# Editing a minibinder against an ArsR family regulator

The target was an ArsR family transcriptional regulator from Pseudomonadota.

Target sequence: MTNGPDIASIAALIADPARALMLNALMAGRALSAGELAGIAGIAPSTASSHLARLSAGGLVAMRQQGRHRYFEISGSAAVELLESLMRFSTVTLPRLGPRDADLREARLCYNHLAGRAGVALYDGLIARGALCPGHDGPELTETGRAFVQTLGIDLSAKTFKRPPICRSCLDWSERRSHLGGALGRALWEAIATKRWARQCGDSRVVRFTPEGQRRFAQLLAPKTSMQGGKSGQKPRLPA

Starting binder sequence: MPEFTFEDFLRSPQGRRFQRQLRDLQREAEANGEPTELVLAFAAIEGRNMQRDAQYEFLDELDQEPSGFPFL

Co-folded model of the target and the binder:
Amino acid sequence: MTNGPDIASIAALIADPARALMLNALMAGRALSAGELAGIAGIAPSTASSHLARLSAGGLVAMRQQGRHRYFEISGSAAVELLESLMRFSTVTLPRLGPRDADLREARLCYNHLAGRAGVALYDGLIARGALCPGHDGPELTETGRAFVQTLGIDLSAKTFKRPPICRSCLDWSERRSHLGGALGRALWEAIATKRWARQCGDSRVVRFTPEGQRRFAQLLAPKTSMQGGKSGQKPRLPA
Amino acid sequence: MPEFTFEDFLRSPQGRRFQRQLRDLQREAEANGEPTELVLAFAAIEGRNMQRDAQYEFLDELDQEPSGFPFL
Repeated sequence: MTNGPDIASIAALIADPARALMLNALMAGRALSAGELAGIAGIAPSTASSHLARLSAGGLVAMRQQGRHRYFEISGSAAVELLESLMRFSTVTLPRLGPRDADLREARLCYNHLAGRAGVALYDGLIARGALCPGHDGPELTETGRAFVQTLGIDLSAKTFKRPPICRSCLDWSERRSHLGGALGRALWEAIATKRWARQCGDSRVVRFTPEGQRRFAQLLAPKTSMQGGKSGQKPRLPA
Repeated sequence: MPEFTFEDFLRSPQGRRFQRQLRDLQREAEANGEPTELVLAFAAIEGRNMQRDAQYEFLDELDQEPSGFPFL
């Protein structure tokens, strides 16, 4: 037993092709039996049981018993986050990642925050204008960013902003880039909807911008160094 | 702290819709010869993001009077 982190041991747990297939299957969120996982990984049941015991001992999966049946699931949020981070670094190109519907890929609600190309554009735009910056535990709202979002009518003193994380980097599975979750992501979507720049379409997760809304959205995300002529910089400066 | 698990999310109306979308995606991936479990793992990233947002709403509901928006 080691007294500190042992990334080699965790990496070895994940590196086995059969265990990787099992972990991918469990990421979908449904608890699966050893037999189901054996089938998915193309291995014998006894081999699957051995792999699952190793994954359990390593803290990546948990066993849950319901009646006379045993099921396995990802052990918790830390393990999910680890696997998501590895998938963020994946170089595998899948030609059809993301929803098949072009409207969903363009703009959708994940749950209550903007996703798709528009969601990525929002995230990238906030970074570009200095409103967000990278942080140890994800993106952080800067002082400039706090002032900026308040101009949109977002009340940062509200109770919902006291619970971390206020800003969350969420991997967009269609763009394979980040969009903004957390309390701020929700608040930004609500601001866009309140301004009627965009709306959620009926029973769908599709978000549709109006032409004016798209222009406003694009202007909102322009870097703060956009051409607002500096009065001092535009005057003649001829020395005497 | 009260927990709103991924299993709790999957029982919600949004979670049930997400699960139908996953089943449709699975069928399409199989029909196209794609690596189905990997495709579903990427799609599950969105489901986990949705659950994290639902957890925030659940906790907000507990900090207020329990009315109007039950997830459980």

Every structure and every effect on binding described here was computed, not measured in an experiment.

## Met50 to Val

The first variant replaced Met50, which sat in the binder's third helix against the target's Cys110, Tyr111 and Arg205. With Val there, the binder was predicted to rank far below the starting design, which remained the running best.

No reliable bound structure emerged. Short, branched Val probably could not fill the space reached by the long, flexible Met, and it is also less suited to a helix.

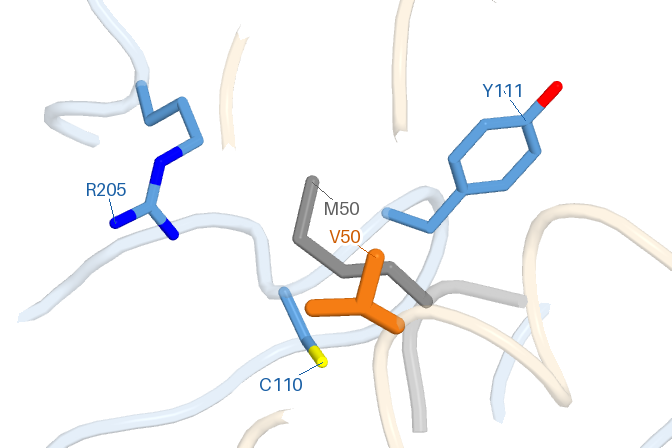
Met50 to Val laid onto the earlier pose, with the old side chain gray, the new one orange, and the target's Cys110, Tyr111 and Arg205 blue. Only one of the repeated predictions is pictured each time, with dashes for its possible hydrogen bonds; the text counts only contacts that most of the models share.

## Leu38 to Glu

Binder Leu38, early in the third helix, rested on the target's Leu94. Predicted affinity increased after the edit to Glu, and this variant became the running best.

Glu38 lay against target Val92, and binder Arg48 gained a hydrogen bond to the backbone of target Leu26, although some polar contacts elsewhere were lost. A charged side chain may suit this spot beside a target loop, but the contacts did not clearly explain the gain.

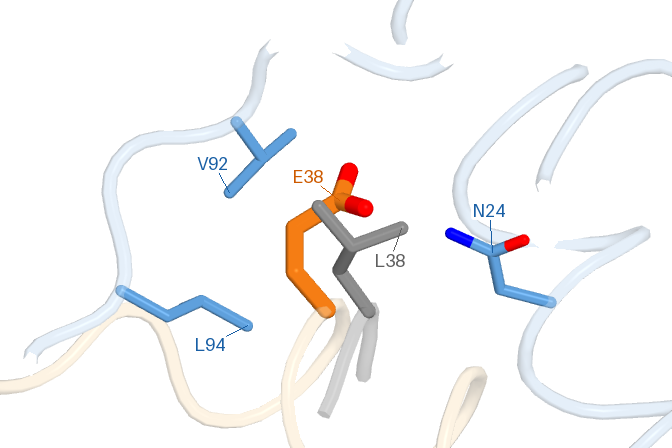
Leu38 to Glu, with the target's Asn24, Val92 and Leu94.

## Ala29 to Val and Glu61 to Asp

Neither Ala29, in the binder's second helix, nor Glu61, in its third, had a steady target contact. Together, the edits to Val and Asp seemed to hurt modelled binding badly, and they were dropped.

The binder could not be placed with confidence. Both new residues favor helices less than the old ones, so either might have disturbed the fold.

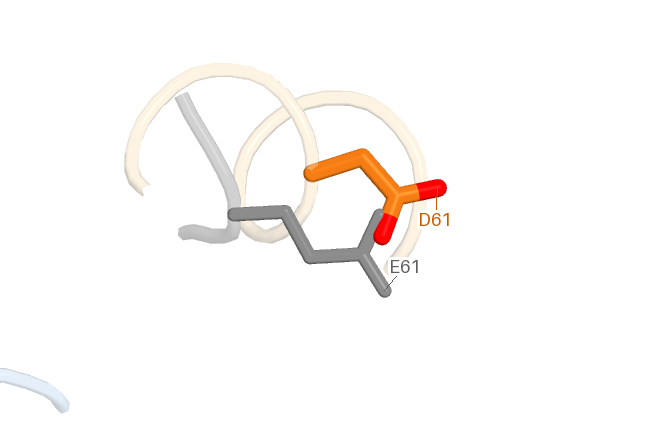
Glu61 to Asp laid onto the earlier pose, with no target residue near enough to draw.

## Ala29 to Val

This variant changed only binder Ala29, which had no lasting contact with the target. It was predicted to lose much of its affinity and was discarded.

Again there was no dependable pose, so Val29 was damaging without Asp61. Lost contacts could not explain this; the branched side chain may have strained or crowded the second helix.

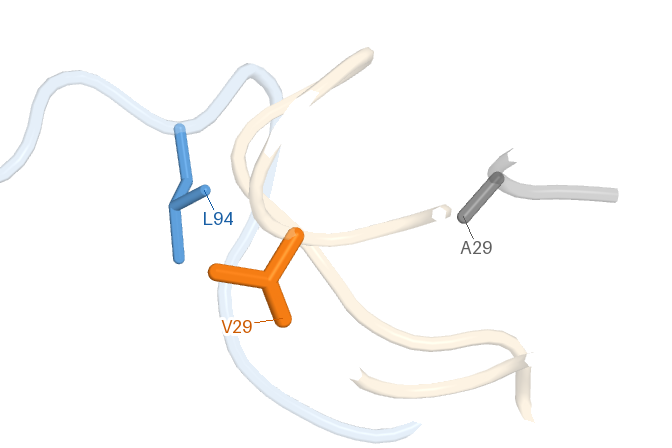
Ala29 to Val laid onto the earlier pose, with the target's Leu94.

## Gln19 to Glu and Asp24 to Asn

Gln19 and Asp24 lay in the binder's second helix, neither steadily touching the target. With Glu and Asn in their places, the binder was expected to rank alongside the running best, and the edits were not kept.

Glu19 formed a salt bridge with target Arg30, Asn24 found no regular partner, and binder Glu28 stopped packing against target Arg100. An exposed salt bridge often adds little, since water already accommodates both charges.

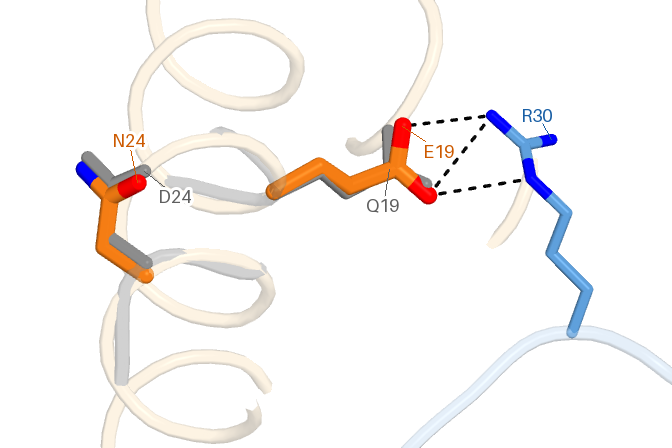
Gln19 to Glu and Asp24 to Asn, with the target's Arg30.

## Ala43 to Leu

Ala43, in the binder's third helix, sat against the target's Trp173. Computed affinity was about the same with Leu, so Ala stayed.

Leu43 also met Trp173, but the pose shifted. Binder Arg17 and Gln21 reached target Tyr111, while binder Phe6, Gln14 and Glu28 lost packing contacts. The extra bulk apparently traded some interactions for others.

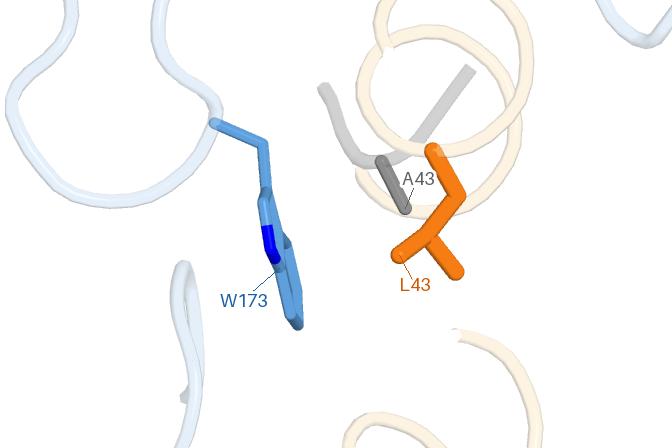
Ala43 to Leu, with the target's Trp173.

## Arg48 to Ile and Asp53 to Gln

In the binder's third helix, Arg48 hydrogen-bonded to the backbone of target Leu26 and Met27 and leaned on Val80. Binder Asp53 touched target Tyr111 and Asn112, hydrogen-bonded to His113 and formed a salt bridge with Arg168. Changing them to Ile and Gln appeared to harm predicted binding severely, and neither edit was kept.

The binder shifted, leaving Ile48 without a steady contact. Gln53 hydrogen-bonded to target Asn112 and the Gly182 backbone but, being neutral, lost the salt bridge. Either edit could have been responsible.

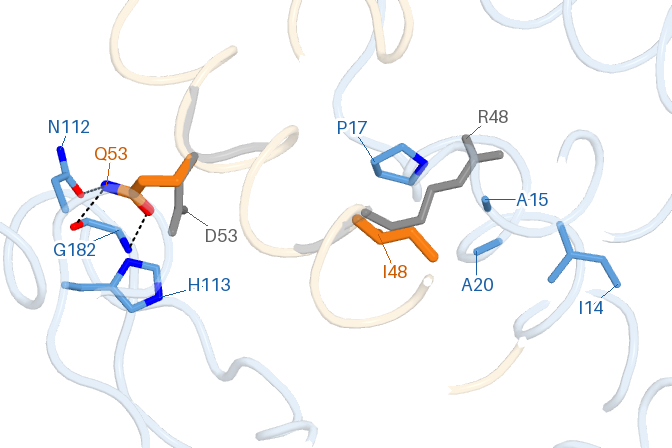
Arg48 to Ile and Asp53 to Gln, with the old binder laid onto the new pose and target residues including Asn112, His113 and Gly182.

## Arg48 to Phe

Here only binder Arg48 changed, with its hydrogen bonds to the target backbone at Leu26 and Met27. The Phe variant suffered a large loss of predicted affinity and was set aside.

Phe48 found no stable partner, the pose moved, and binder Arg52 came near the like-charged target Arg168. This design's pose may have relied on the Arg48 hydrogen bonds, which neither a Phe nor an Ile side chain can supply.

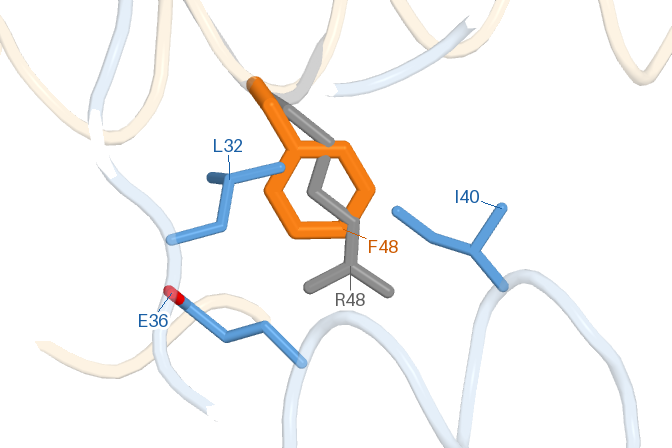
Arg48 to Phe, with the old binder laid onto the new pose and the target's Leu32, Glu36 and Ile40.

## Arg17 to Asn and Gln21 to Ser

In the binder's second helix, Arg17 grazed target Asp203, and Gln21 hydrogen-bonded to target Arg205. With Asn and Ser, the binder ranked level with the running best in the predictions, so the original residues stayed.

Neither shorter side chain held a target contact, suggesting that the old interactions had contributed little.

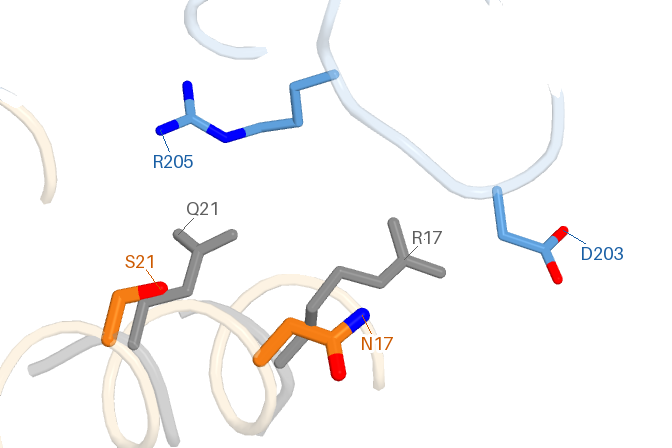
Arg17 to Asn and Gln21 to Ser, with the target's Asp203 and Arg205.

## Glu37 to Ala and Val39 to Asp

Near the start of the binder's third helix, Glu37 brushed target Leu21, Asn24 and Ile40, while Val39 lightly touched target Leu94 and Arg100. Predicted affinity rose with Ala37 and Asp39, and both joined Glu38 in the running best.

Ala37 settled against target Leu21. Asp39 lay on target Leu97 and hydrogen-bonded to Trp173 and the Gly98 backbone. The pose shifted, bringing binder Arg17, Phe18 and Gln21 onto target Tyr111 in place of binder Gln14. Plausibly, Ala suited its nonpolar neighbor and Asp accepted hydrogen bonds that Val could not, but neither edit was tested alone.

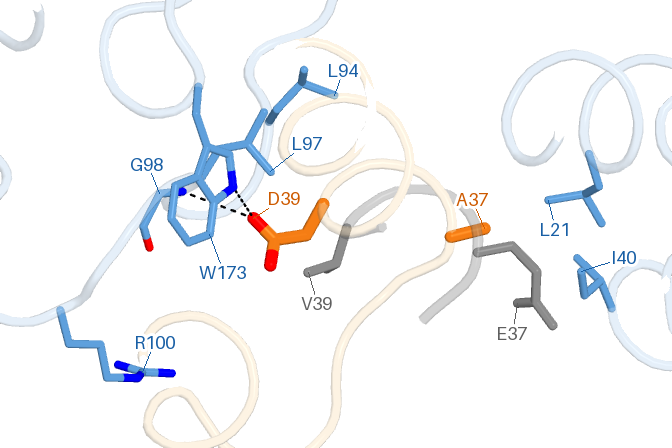
Glu37 to Ala and Val39 to Asp, with target residues including Leu21, Leu97, Gly98 and Trp173.

## Glu57 to Gln

Glu57, in the binder's third helix, hydrogen-bonded to target Tyr111 and formed a salt bridge with Arg186, but also lay near the target's negative Glu190. The edit to Gln seemed not to matter for modelled binding and was not adopted.

Gln57 still packed against Tyr111 and Arg186, and it hydrogen-bonded to target Tyr111 and Asn112. Less repulsion and a new hydrogen bond may have offset the lost salt bridge.

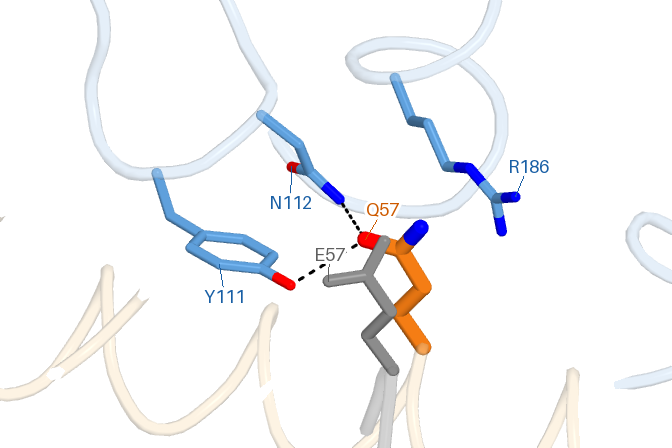
Glu57 to Gln, with the target's Tyr111, Asn112 and Arg186.

## Arg48 to Phe, alongside Ala37 and Asp39

Binder Arg48 now only skimmed target Met27, Ala28, Gly29 and Val80. This time the Phe variant roughly kept its predicted affinity, and the running best retained Arg.

Phe48 again made no steady contact. The pose adopted with Ala37 and Asp39 probably depended less on Arg48, which illustrates how an edit's cost can change with the rest of the design.

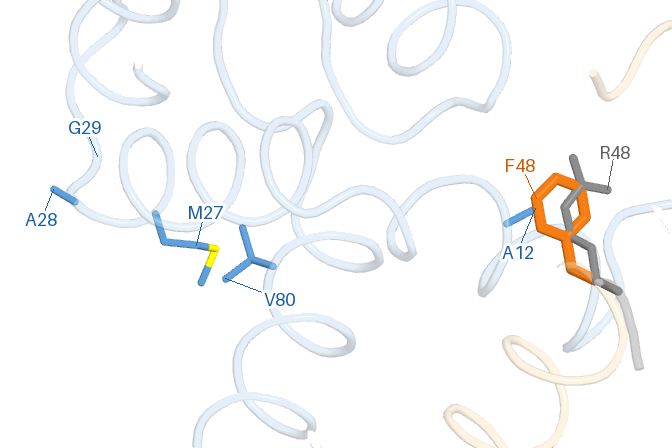
Arg48 to Phe, with target residues including Met27, Ala28, Gly29 and Val80.

## Glu38 to Leu and Asn49 to Gln

Binder Glu38 had only a glancing contact with target Leu97. Farther along the same helix, Asn49 hydrogen-bonded to target Arg168 and touched Cys170. With Leu38 restored and Gln49 introduced, the binder was predicted to rank far below the running best, and both edits were dropped.

Leu38 returned to target Leu94, while Gln49 exchanged the Arg168 hydrogen bond for one to the backbone of target Leu171. The loss agreed with the earlier preference for Glu38, but these contacts did not explain its size, and Gln49 may have contributed.

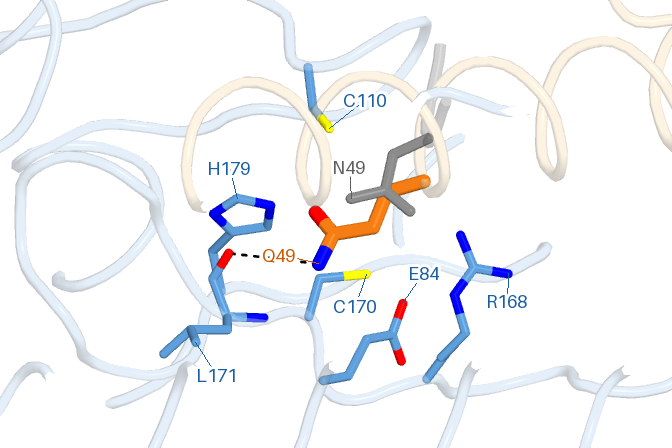
Asn49 to Gln, with target residues including Arg168, Cys170 and Leu171.

## Leu62 to Asn

Leu62 ended the binder's third helix and had no steady target contact. Computed affinity increased with Asn, and the edit was carried into the running best.

Asn62 did not engage the target either. Elsewhere, binder Arg52 and Glu65 gained salt bridges with target Glu84 and Arg163, respectively, and binder Asp53 hydrogen-bonded to the backbone of target Gly182. Binder Asp60 lost its bridge to target Arg186. Asn often suits helix ends and may have repositioned the following loop.

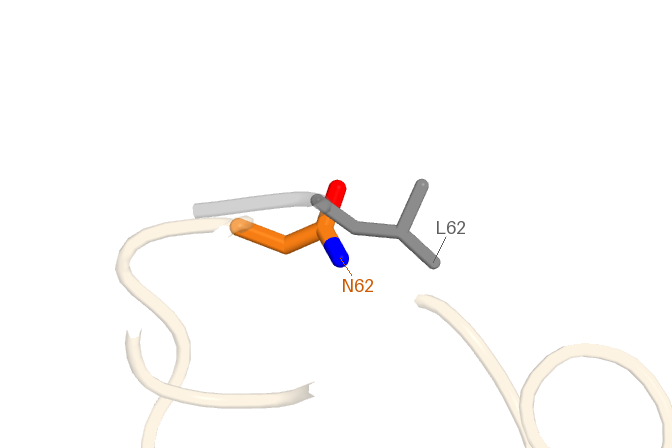
Leu62 to Asn, with no target residue near enough to draw.

## Ala37 to Met and Glu46 to Asp

Binder Ala37 made faint contact with target Leu21 and Asn24. Glu46, midway along the same helix, formed salt bridges with target Arg108 and Arg205 and hydrogen-bonded to the Trp173 backbone, close to the target's negative Asp172. The edits to Met and Asp seemed to hurt predicted binding greatly and were rejected.

No trustworthy pose was found. The shorter Asp might have fallen short of the arginines, or Met might have crowded the target near Leu21.

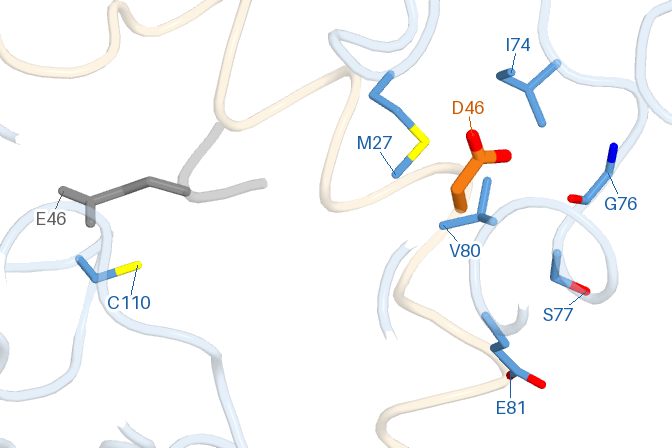
Glu46 to Asp laid onto the earlier pose, with target residues including Met27, Val80 and Cys110.

## Glu46 to Val

This edit changed only binder Glu46, the partner of target Arg108, Arg205 and Trp173. The Val variant was predicted to lose affinity sharply, so Glu stayed.

The complex could not be modelled confidently. Val offers neither the charge nor the reach of Glu, and both probably mattered here.

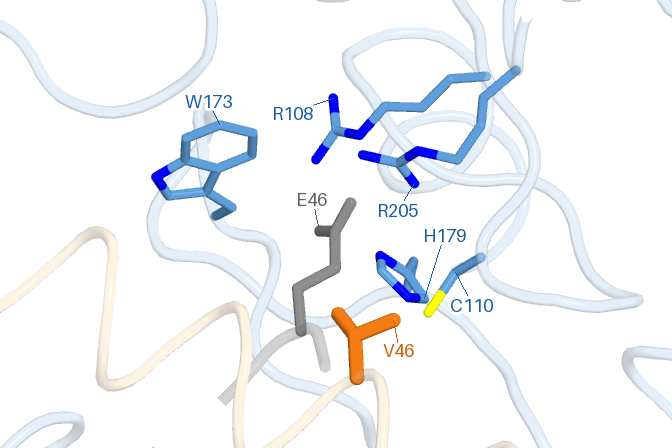
Glu46 to Val laid onto the earlier pose, with target residues including Arg108, Trp173 and Arg205.

## The overall best design

The best design combined Glu37 to Ala, Leu38 to Glu, Val39 to Asp and Leu62 to Asn. It ranked far above the start in predicted binding, with a confidently modelled interface.

Final binder sequence: MPEFTFEDFLRSPQGRRFQRQLRDLQREAEANGEPTAEDLAFAAIEGRNMQRDAQYEFLDENDQEPSGFPFL

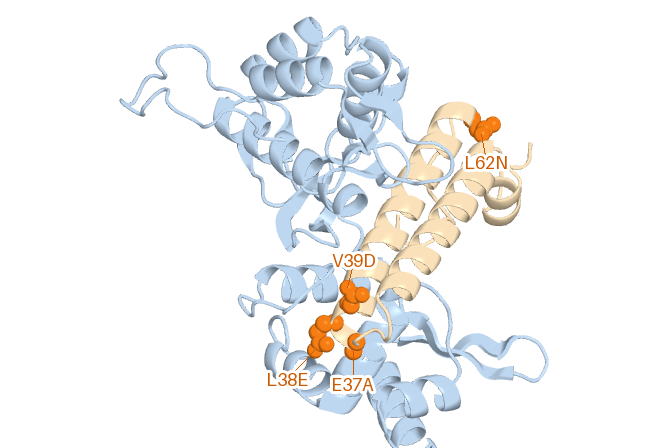
The final complex, with the target pale blue, the binder pale orange and the side chains that differ from the start as orange spheres.

## What this target wants from a binder

The predictions favored an interface carried by the binder's third helix, with the second helix also covering target Tyr111 and Trp173. The clearest preferences were a long acidic side chain at binder position 46, reaching target Arg108 and Arg205, and a long, flexible nonpolar one at 50, against target Cys110 and Tyr111. Binder Phe42 and Ile45, never edited, packed against target Met87 and Leu171, while binder Asn49 and Asp53 gave target Arg168 polar partners.

Toward the ends of the third helix, the predictions favored Glu38, small Ala37 together with hydrogen-bonding Asp39, and polar Asn62. Binder position 43 accepted Ala or Leu, and 57 accepted Glu or Gln.

They argued against Val at binder positions 29, 46 and 50, and against a nonpolar replacement for Arg48 while it hydrogen-bonded to the target backbone, as it again did in the final design.